Biochemist: The target is a pseudouridine synthase from the Terrabacteria group, possibly just one domain of it.

Target sequence: MRLHQFLKDQFRLCKSEVQSFNHDHNVMVNGIPDKWLSYIIKPNDVISVDGKIYGIKKEENVYLLLNKPVGITCTNDRNVDNNLRDYVNFDKRIFPVGRLDKDSCGIIILTNDGKIFNQILDQNNHIEKEYLLHVDHPINNIFLDLMSRGVPILNRVTKPCKMEYVSPCEFKITLQEGMNRQIRRMCKFFGYRVISLQRIRIGHLVIDNLAEGQFRYLTSDEIAKLLEFNQKR

Starting binder: MEKELLTREEFRRIIRRAFREGKNPEDVIEELLKEIEGYEIGPKMWKKILKLLRRLLKEGLTEEEFLKIFEEVE

The predicted pose of the binder on its target:
């Protein structure tokens, strides 16, 4: 954050007011006056205005669960049409933990906490992700069995996974890995076209009654369970 | 309990047994899958097997056709 942005936010100034404010008030950074308005504020800098001290508070950690609709790309790049950042339009900078394909829907974690991001994506944690699939023709027990044993895609064989029958054209799959478009490629290997793909669970986080396009805060218990690796001996 | 590695020769024997006992492609596949569970299978061999099972399911192959395709795939 630059000094001009801090002053603008703290004192509710418009662009034209910031320069006059800096001139008319005694603005200091760590007790040093006459800082450039373009000065990049460092962590723990102390800003004072006319003797009153204003610290830069560290950004509070945010943990959200979004039910992502089809058509939203999991990126913070605002130059990408239908990007996640613009869709959620949250007060703080947040980023997706993992990805869902643009043509997939379901739950995704959003956070500004880099530590939890690494813990969730750490391959050694093997966090399960569960998906509900609708396909273009009826499934059978052979398909379910073969899918569960590993499928050759992208020059490797997928890890064993759990498959669960739901209805003639619907099944659940639980994965501990996420190669590029993995489930779609697995289905294509057996001649199935995926009509819809919805992520319904990430570890202990379930879609439940979270409406499409809505988000909610994670509870303290949900956050603690995601950090369970750090709480082990 | 250590599993033995599935060899091409042993798989040929499994194929012949499964086609003798199976009444349709799905029965043949079920028998094949039961028989190979007792073996360790490398990723290259598993990829070959899975491609063959996919063809059997889709097209319906005779024992002779299945063996011919298996022998041709390196």
């Amino acid at each position: 954050m630059r000094l001009h942005q801090f002053l603008k936010d703290q004192f509710r100034l418009c662009k034209s007011e910031v320069q006059s404010f800096n001139h008319d008030h005694n603005v200091m950074v760590n007790g040093i006056p006459d800082k450039w308005l373009s000065y990049i504020i460092k962590p723990n800098d102390v800003i004072s205005v006319d003797g009153k001290i204003y610290g830069i508070k560290k950004e509070e950690n945010v943990y959200l669960l979004l039910n992502k609709p089809v058509g939203i790309t999991c990126t913070n790049d605002r130059n990408v049409d239908n990007n996640l950042r613009d869709y959620v339009n949250f007060d703080k900078r947040i980023f997706p933990v993992g990805r869902l394909d643009k043509d997939s829907c379901g739950i995704i974690i959003l956070t500004n906490d880099g530590k939890i991001f690494n813990q969730i994506l750490d391959q050694n944690n093997h966090i399960e992700k569960e998906y509900l699939l609708h396909v273009d023709h009826p499934i059978n027990n052979i398909f379910l069995d073969l899918m569960s044993r590993g499928v050759p895609i992208l020059n490797r064989v997928t890890k064993p996974c759990k498959m669960e029958y739901v209805s003639p054209c619907e099944f659940k799959i639980t994965l501990q890995e996420g190669m590029n478009r993995q489930i779609r490629r697995m289905c294509k290997f057996f001649g199935y076209r995926v009509i819809s793909l919805q992520r319904i669970r990430i570890g202990h986080l379930v879609i439940d009654n979270l409406a499409e396009g809505q988000f909610r805060y994670l509870t303290s218990d949900e956050i603690a369970k995601l950090l369970e690796f750090n709480q082990k001996r | 309990m250590e599993k033995e590695l599935l060899t091409r020769e042993e798989f040929r024997r499994i194929i012949r047994r499964a086609f003798r006992e199976g009444k349709n492609p799905e029965d043949v596949i079920e028998e094949l899958l039961k028989e190979i569970e007792g073996y360790e299978i490398g990723p290259k061999m598993w990829k070959k097997i899975l491609k063959l099972l996919r063809r059997l399911l889709k097209e319906g192959l005779t024992e002779e056709e299945f063996l011919k395709i298996f022998e041709e795939v390196e």

Where does this minibinder sit?

Structural biologist: Its second and third helices cover a largely hydrophobic patch formed by the target's helical Ile142, Leu146, Phe189 and Phe190, with Arg149 and a loop from Gly150 to Val157 alongside. Residues numbered above 74 belong to the target, the rest to the binder. All structures here are predicted, and changes in binding reflect a model's judgment of each interface rather than measurement.

Biochemist: The first candidate has E26D, E37D, R54H and K58R. What do the original residues do?

Structural biologist: Glu26 rests on Ile142, Glu37 forms a salt bridge with Arg149, and Arg54 lies against Phe189, hydrogen-bonding to its backbone. Lys58 has no steady partner. The candidate is less likely to bind than the start, by the model. It cannot be placed reliably, so the cause is unclear.

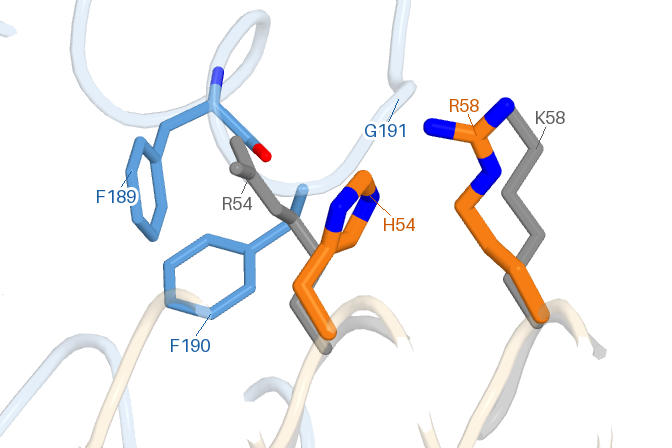
R54H and K58R near Phe189 and Phe190, with old side chains gray, new ones orange and target residues blue. Each close-up shows one of several predicted models, with close polar atoms joined by dashes; the description keeps to bonds found in a majority of the models.

Biochemist: What about R54F alone, replacing that arginine on Phe189?

Structural biologist: The calculation strongly disfavors it, and no dependable pose emerges. Phenylalanine cannot donate the hydrogen bond, and in this setting apparently gains nothing to compensate.

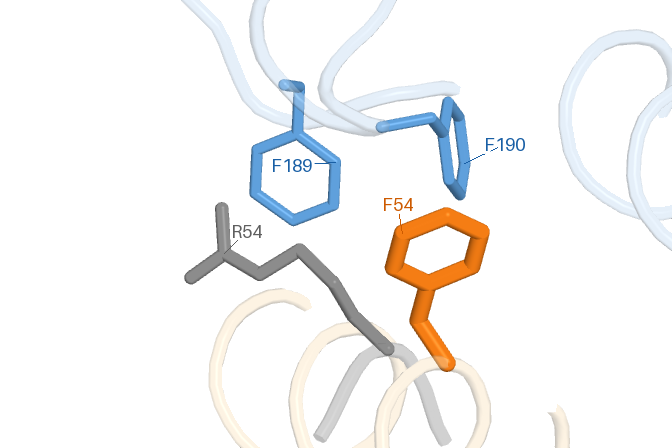
R54F beside the target's Phe189 and Phe190.

Biochemist: And P43F, in the third helix?

Structural biologist: Pro43 only grazes Val157. This is expected to be a weaker binder than the start. The ring reaches Asn155, Arg156 and Val157, but Lys51 loses contact with Phe189, so a gain at the loop may come at a cost elsewhere.

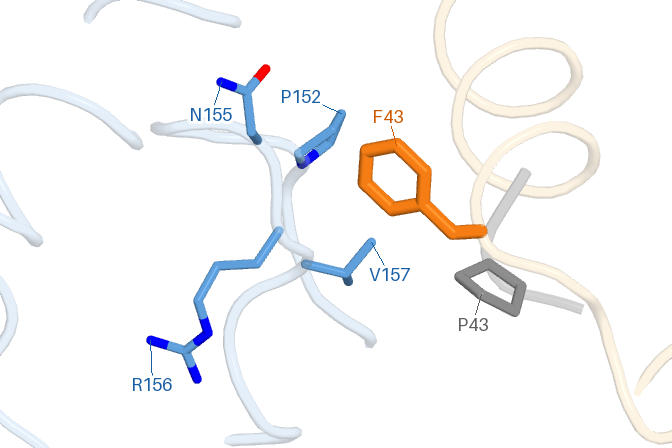
P43F with the target's Pro152, Asn155, Arg156 and Val157.

Biochemist: How do I29V, E37K, R54L and L57K fare together?

Structural biologist: Ile29 and Leu57 both lean on Ile142, while Glu37 pairs with Arg149 and Arg54 with Phe189. By the model, binding is far less likely. The placement is uncertain, but lysine at 37 could repel Arg149, and the hydrophobic cover over Ile142 probably thins.

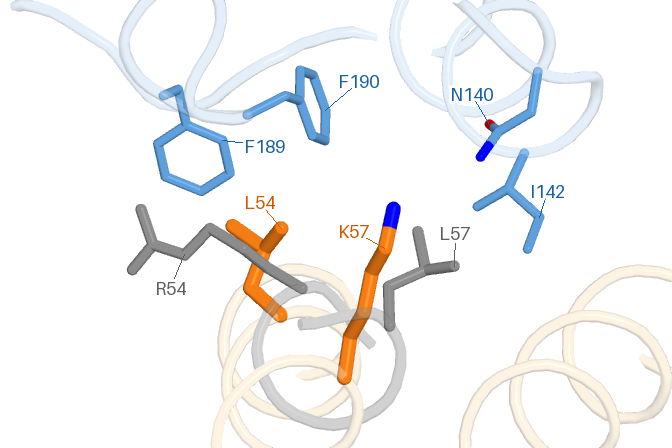
R54L and L57K near Asn140, Ile142, Phe189 and Phe190.

Biochemist: Next come I29F, L50P, R54E and L57A.

Structural biologist: Besides those same Ile142 and Phe189 contacts, this alters Leu50, which nestles among Leu146, Pro152, Phe189 and Phe190. A much weaker binder is expected, with no trustworthy pose. Proline could disrupt the third helix, though it is only one suspect.

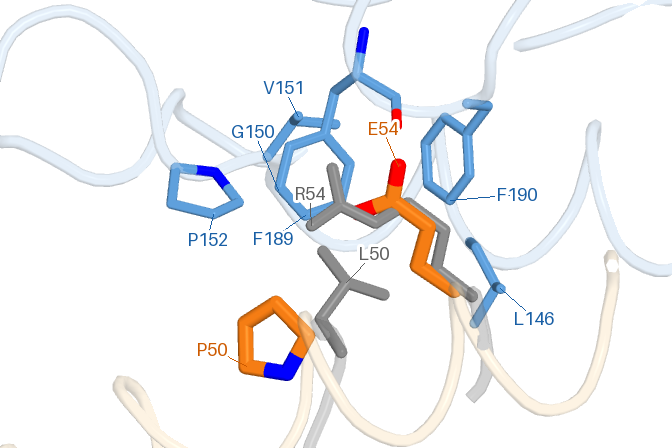
L50P and R54E laid onto the earlier design's pose, near Leu146, Pro152, Phe189 and Phe190.

Biochemist: What happens with L33Q, L50F, K51W and R54L?

Structural biologist: Leu33 touches Leu146 and Arg149, Leu50 occupies the middle of the patch, and Lys51 and Arg54 meet Phe189. The set is heavily disfavored by the calculation, and its docking is unresolved. Larger rings may crowd the patch, while glutamine puts a polar group against Leu146.

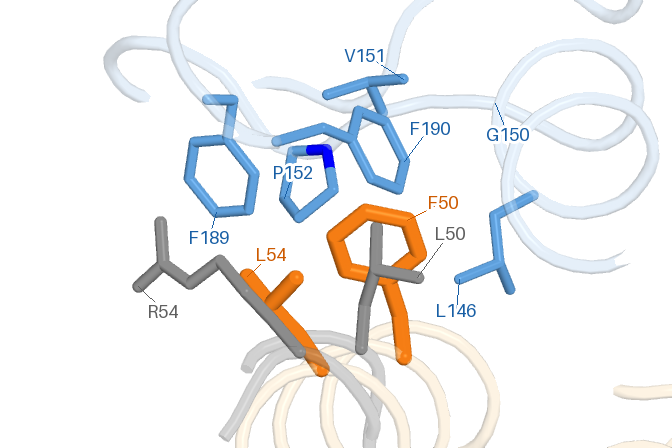
L50F and R54L near Leu146, Pro152, Phe189 and Phe190.

Biochemist: And R13K, E26D, E37M and R54Y?

Structural biologist: Arg13 makes no lasting target contact; the others engage Ile142, Arg149 and Phe189, respectively. The model makes this candidate far less likely to bind and gives it no clear position. Methionine cannot keep the salt bridge, which may contribute.

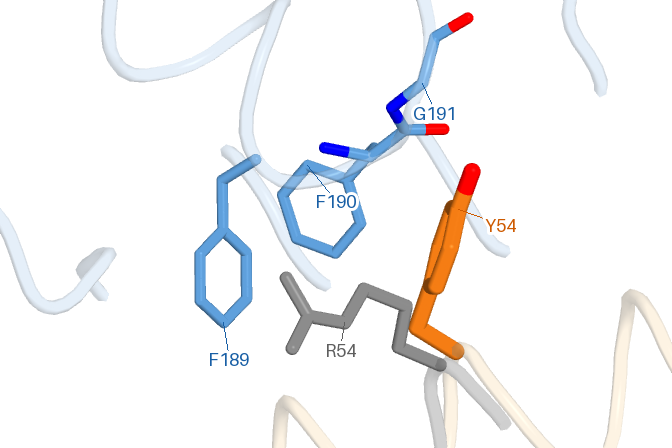
R54Y beside Phe189, Phe190 and Gly191.

Biochemist: What does E37D do by itself, shortening the acid that pairs with Arg149?

Structural biologist: It is favored by the calculation over the start and becomes the running best. Asp37 keeps the salt bridge. A shorter side chain may hold the pair with less freedom to move, but the contacts alone don't explain the gain.

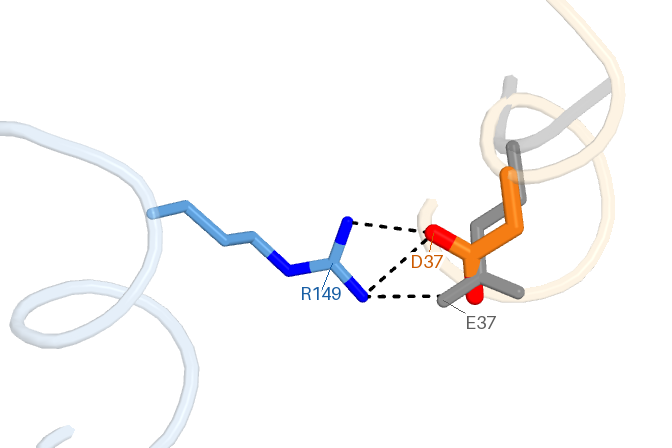
E37D with the target's Arg149.

Biochemist: On that background, what about E30Y, P43F, R54F and L57S?

Structural biologist: Glu30 and Leu57 rest on Ile142, Pro43 skims Val157, and Arg54 holds Phe189. This is expected to be a much stronger binder, and all four substitutions join Asp37 in the running best.

The binder shifts on the target. Tyr30 lies on Ile142, Phe43 spreads over Pro152, Asn155, Arg156 and Val157, and Phe54 settles among Phe143, Phe190 and Tyr192. Ser57 still touches Ile142 and hydrogen-bonds to Asn140. Trp46 also gains Pro152, and Lys47 gains Phe189.

Biochemist: Yet each phenylalanine was disfavored alone.

Structural biologist: Yes, on the starting design. Perhaps the smaller Ser57 permits a pose in which both rings fit, but no single substitution can take the credit.

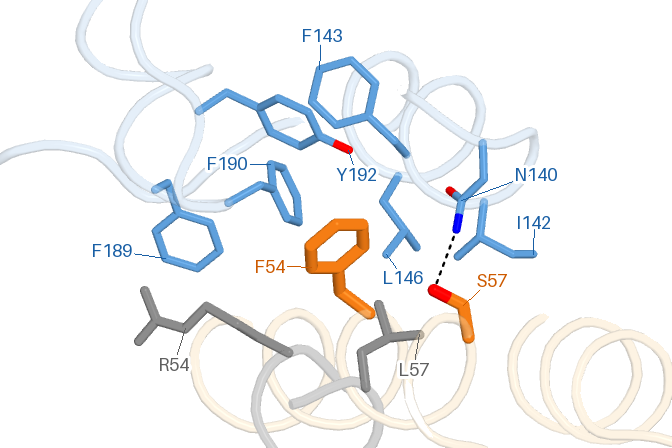
R54F and L57S with Asn140, Ile142, Phe143, Phe190 and Tyr192.

Biochemist: What does K58R do here?

Structural biologist: Lys58 now brushes His137 and Asn140. The calculation rates the candidate about level with the running best, so lysine stays. Arg58 hydrogen-bonds to Tyr192 and the Pro138 backbone, but such bonds at the rim may merely replace bonds to water.

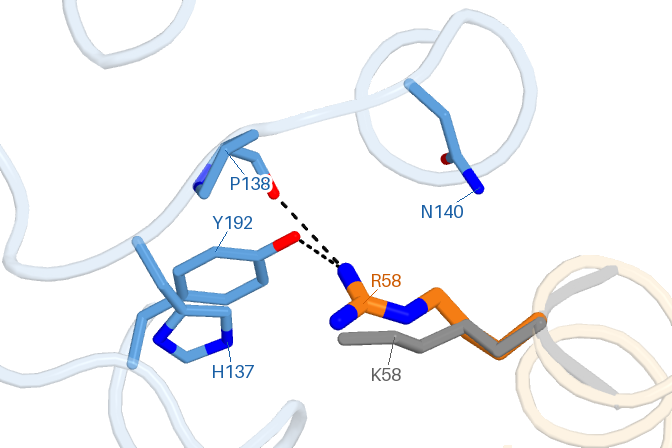
K58R with His137, Pro138, Asn140 and Tyr192.

Biochemist: Take Y30W, L33F, L50N and L53T.

Structural biologist: Tyr30 covers Ile142, and all three leucines converge on Leu146. Binding is much less likely than for the running best, by the model, and no pose is convincing. Asparagine and threonine probably suit this oily surface poorly, and both form helices less readily than leucine.

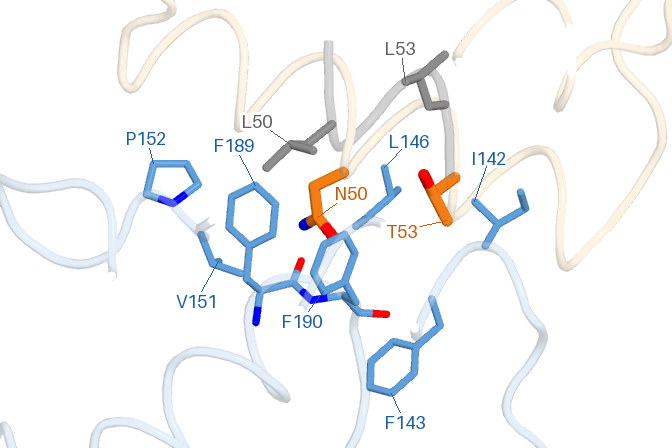
L50N and L53T laid onto the earlier design's pose, near Leu146, Phe189 and Phe190.

Biochemist: How about K47P, L50M, F54Y and S57D?

Structural biologist: Lys47 touches Pro152 and Phe189, Leu50 is central, Phe54 sits in the aromatic cluster, and Ser57 bonds to Asn140. The calculation comes down heavily against this candidate, leaving its position undetermined. Proline may distort the helix, and aspartate would bring charge next to Ile142.

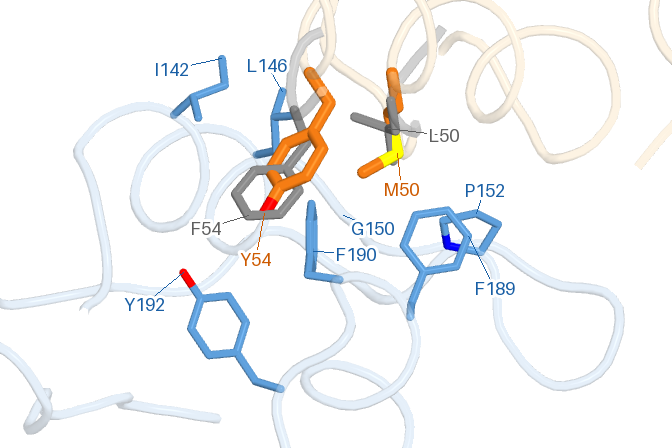
L50M and F54Y near Leu146, Phe189, Phe190 and Tyr192.

Biochemist: And I29M alone, where isoleucine meets Ile142?

Structural biologist: It is expected to be a far weaker binder. Met29 still touches Ile142, but Ser57 loses its hydrogen bond to Asn140. The longer chain may nudge the neighboring helix, although the contacts hardly account for so large a drop.

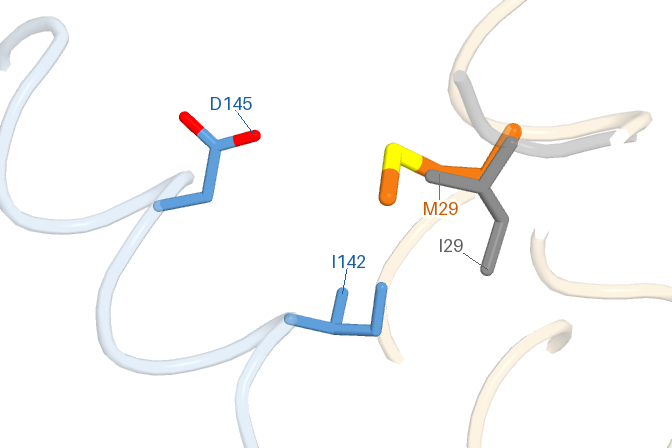
I29M beside Ile142 and Asp145.

Biochemist: What follows from Y30Q, L33F, F43H and K51R?

Structural biologist: The old residues contact Ile142, Leu146 with Arg149, the loop, and Phe189, respectively. The candidate is disfavored by the calculation. Phe33 and Arg51 keep those partners, but Gln30 leaves Ile142 and only grazes Asp145, while His43 retains just Pro152 and Arg156. Asp37 also loses its salt bridge. Reduced packing and the broken ion pair could both matter.

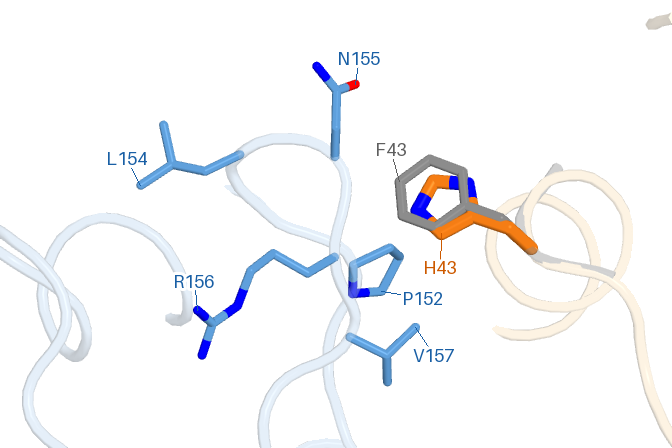
F43H with Pro152, Asn155, Arg156 and Val157.

Biochemist: What about R12I, in the first helix?

Structural biologist: Arg12 has no consistent contact with the target. The candidate is about as likely to bind as the running best, by the model, and is not kept. Ile12 finds no steady partner either, which probably explains the indifference.

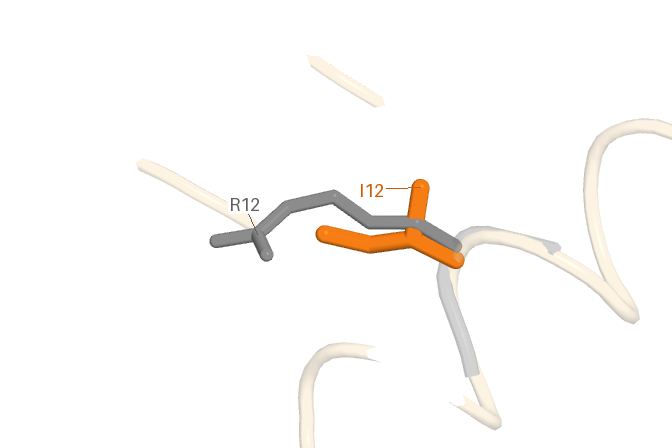
R12I, with no target residue close enough to draw.

Biochemist: And L33M, F43Y, L50F and F54Q?

Structural biologist: Leu33 and Leu50 share Leu146, Phe43 covers the loop, and Phe54 meets the aromatic cluster. A far weaker binder is expected, without a credible pose. Glutamine gives up the ring at 54, and phenylalanine may be too bulky at 50, but their effects cannot be separated.

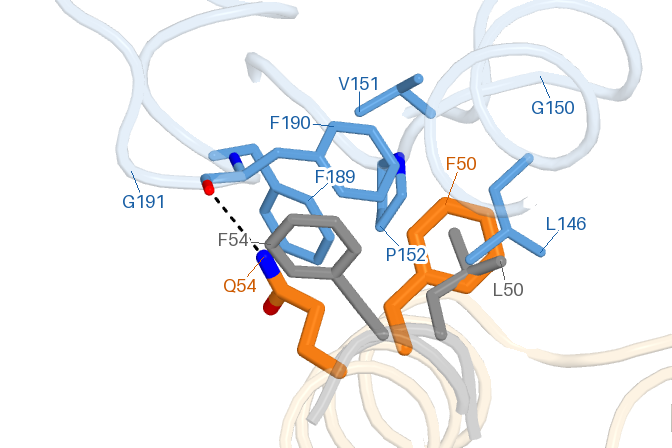
L50F and F54Q near Leu146, Pro152, Phe189 and Phe190.

Biochemist: Which design comes out best overall?

Structural biologist: The one carrying E30Y, E37D, P43F, R54F and L57S. Its interface is confidently predicted, and it is expected to be a much stronger binder than the start.

Final sequence: MEKELLTREEFRRIIRRAFREGKNPEDVIYELLKEIDGYEIGFKMWKKILKLLFRLSKEGLTEEEFLKIFEEVE

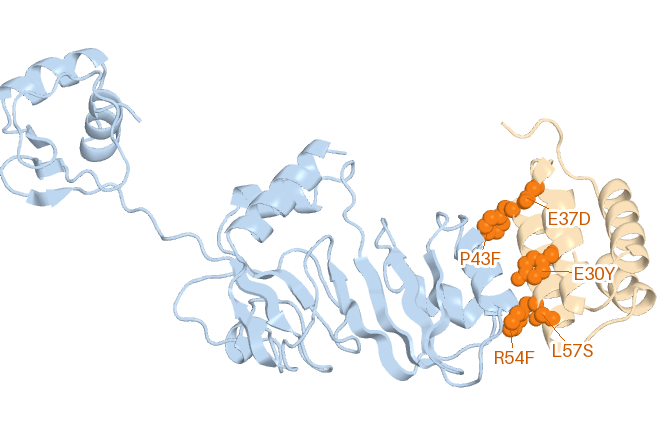
The final complex, with the target pale blue, the binder pale orange and side chains that differ from the start as orange spheres.

Biochemist: So what does this target want from a binder?

Structural biologist: The predictions favor a hydrophobic center, with leucines at 33, 50 and 53 around the target's Leu146, and Ile29 and Tyr30 on Ile142. Trp46 stays throughout, packing against the loop and bonding to the Gly150 backbone, while Lys47 and Lys51 lie against Phe189. A short acid at 37 suits Arg149. Phenylalanines at 43, on the loop, and 54, among the target's aromatics, are favored in company with Tyr30, Asp37 and a small, polar Ser57 facing Asn140.

They argue against adding either phenylalanine alone to the starting design, and against methionine at 29. Replacing Leu50, removing the acid at 37 or putting proline within the third helix also looks risky, though those changes appear only in groups. The substitutions at 12 and 58 alone offer no predicted gain.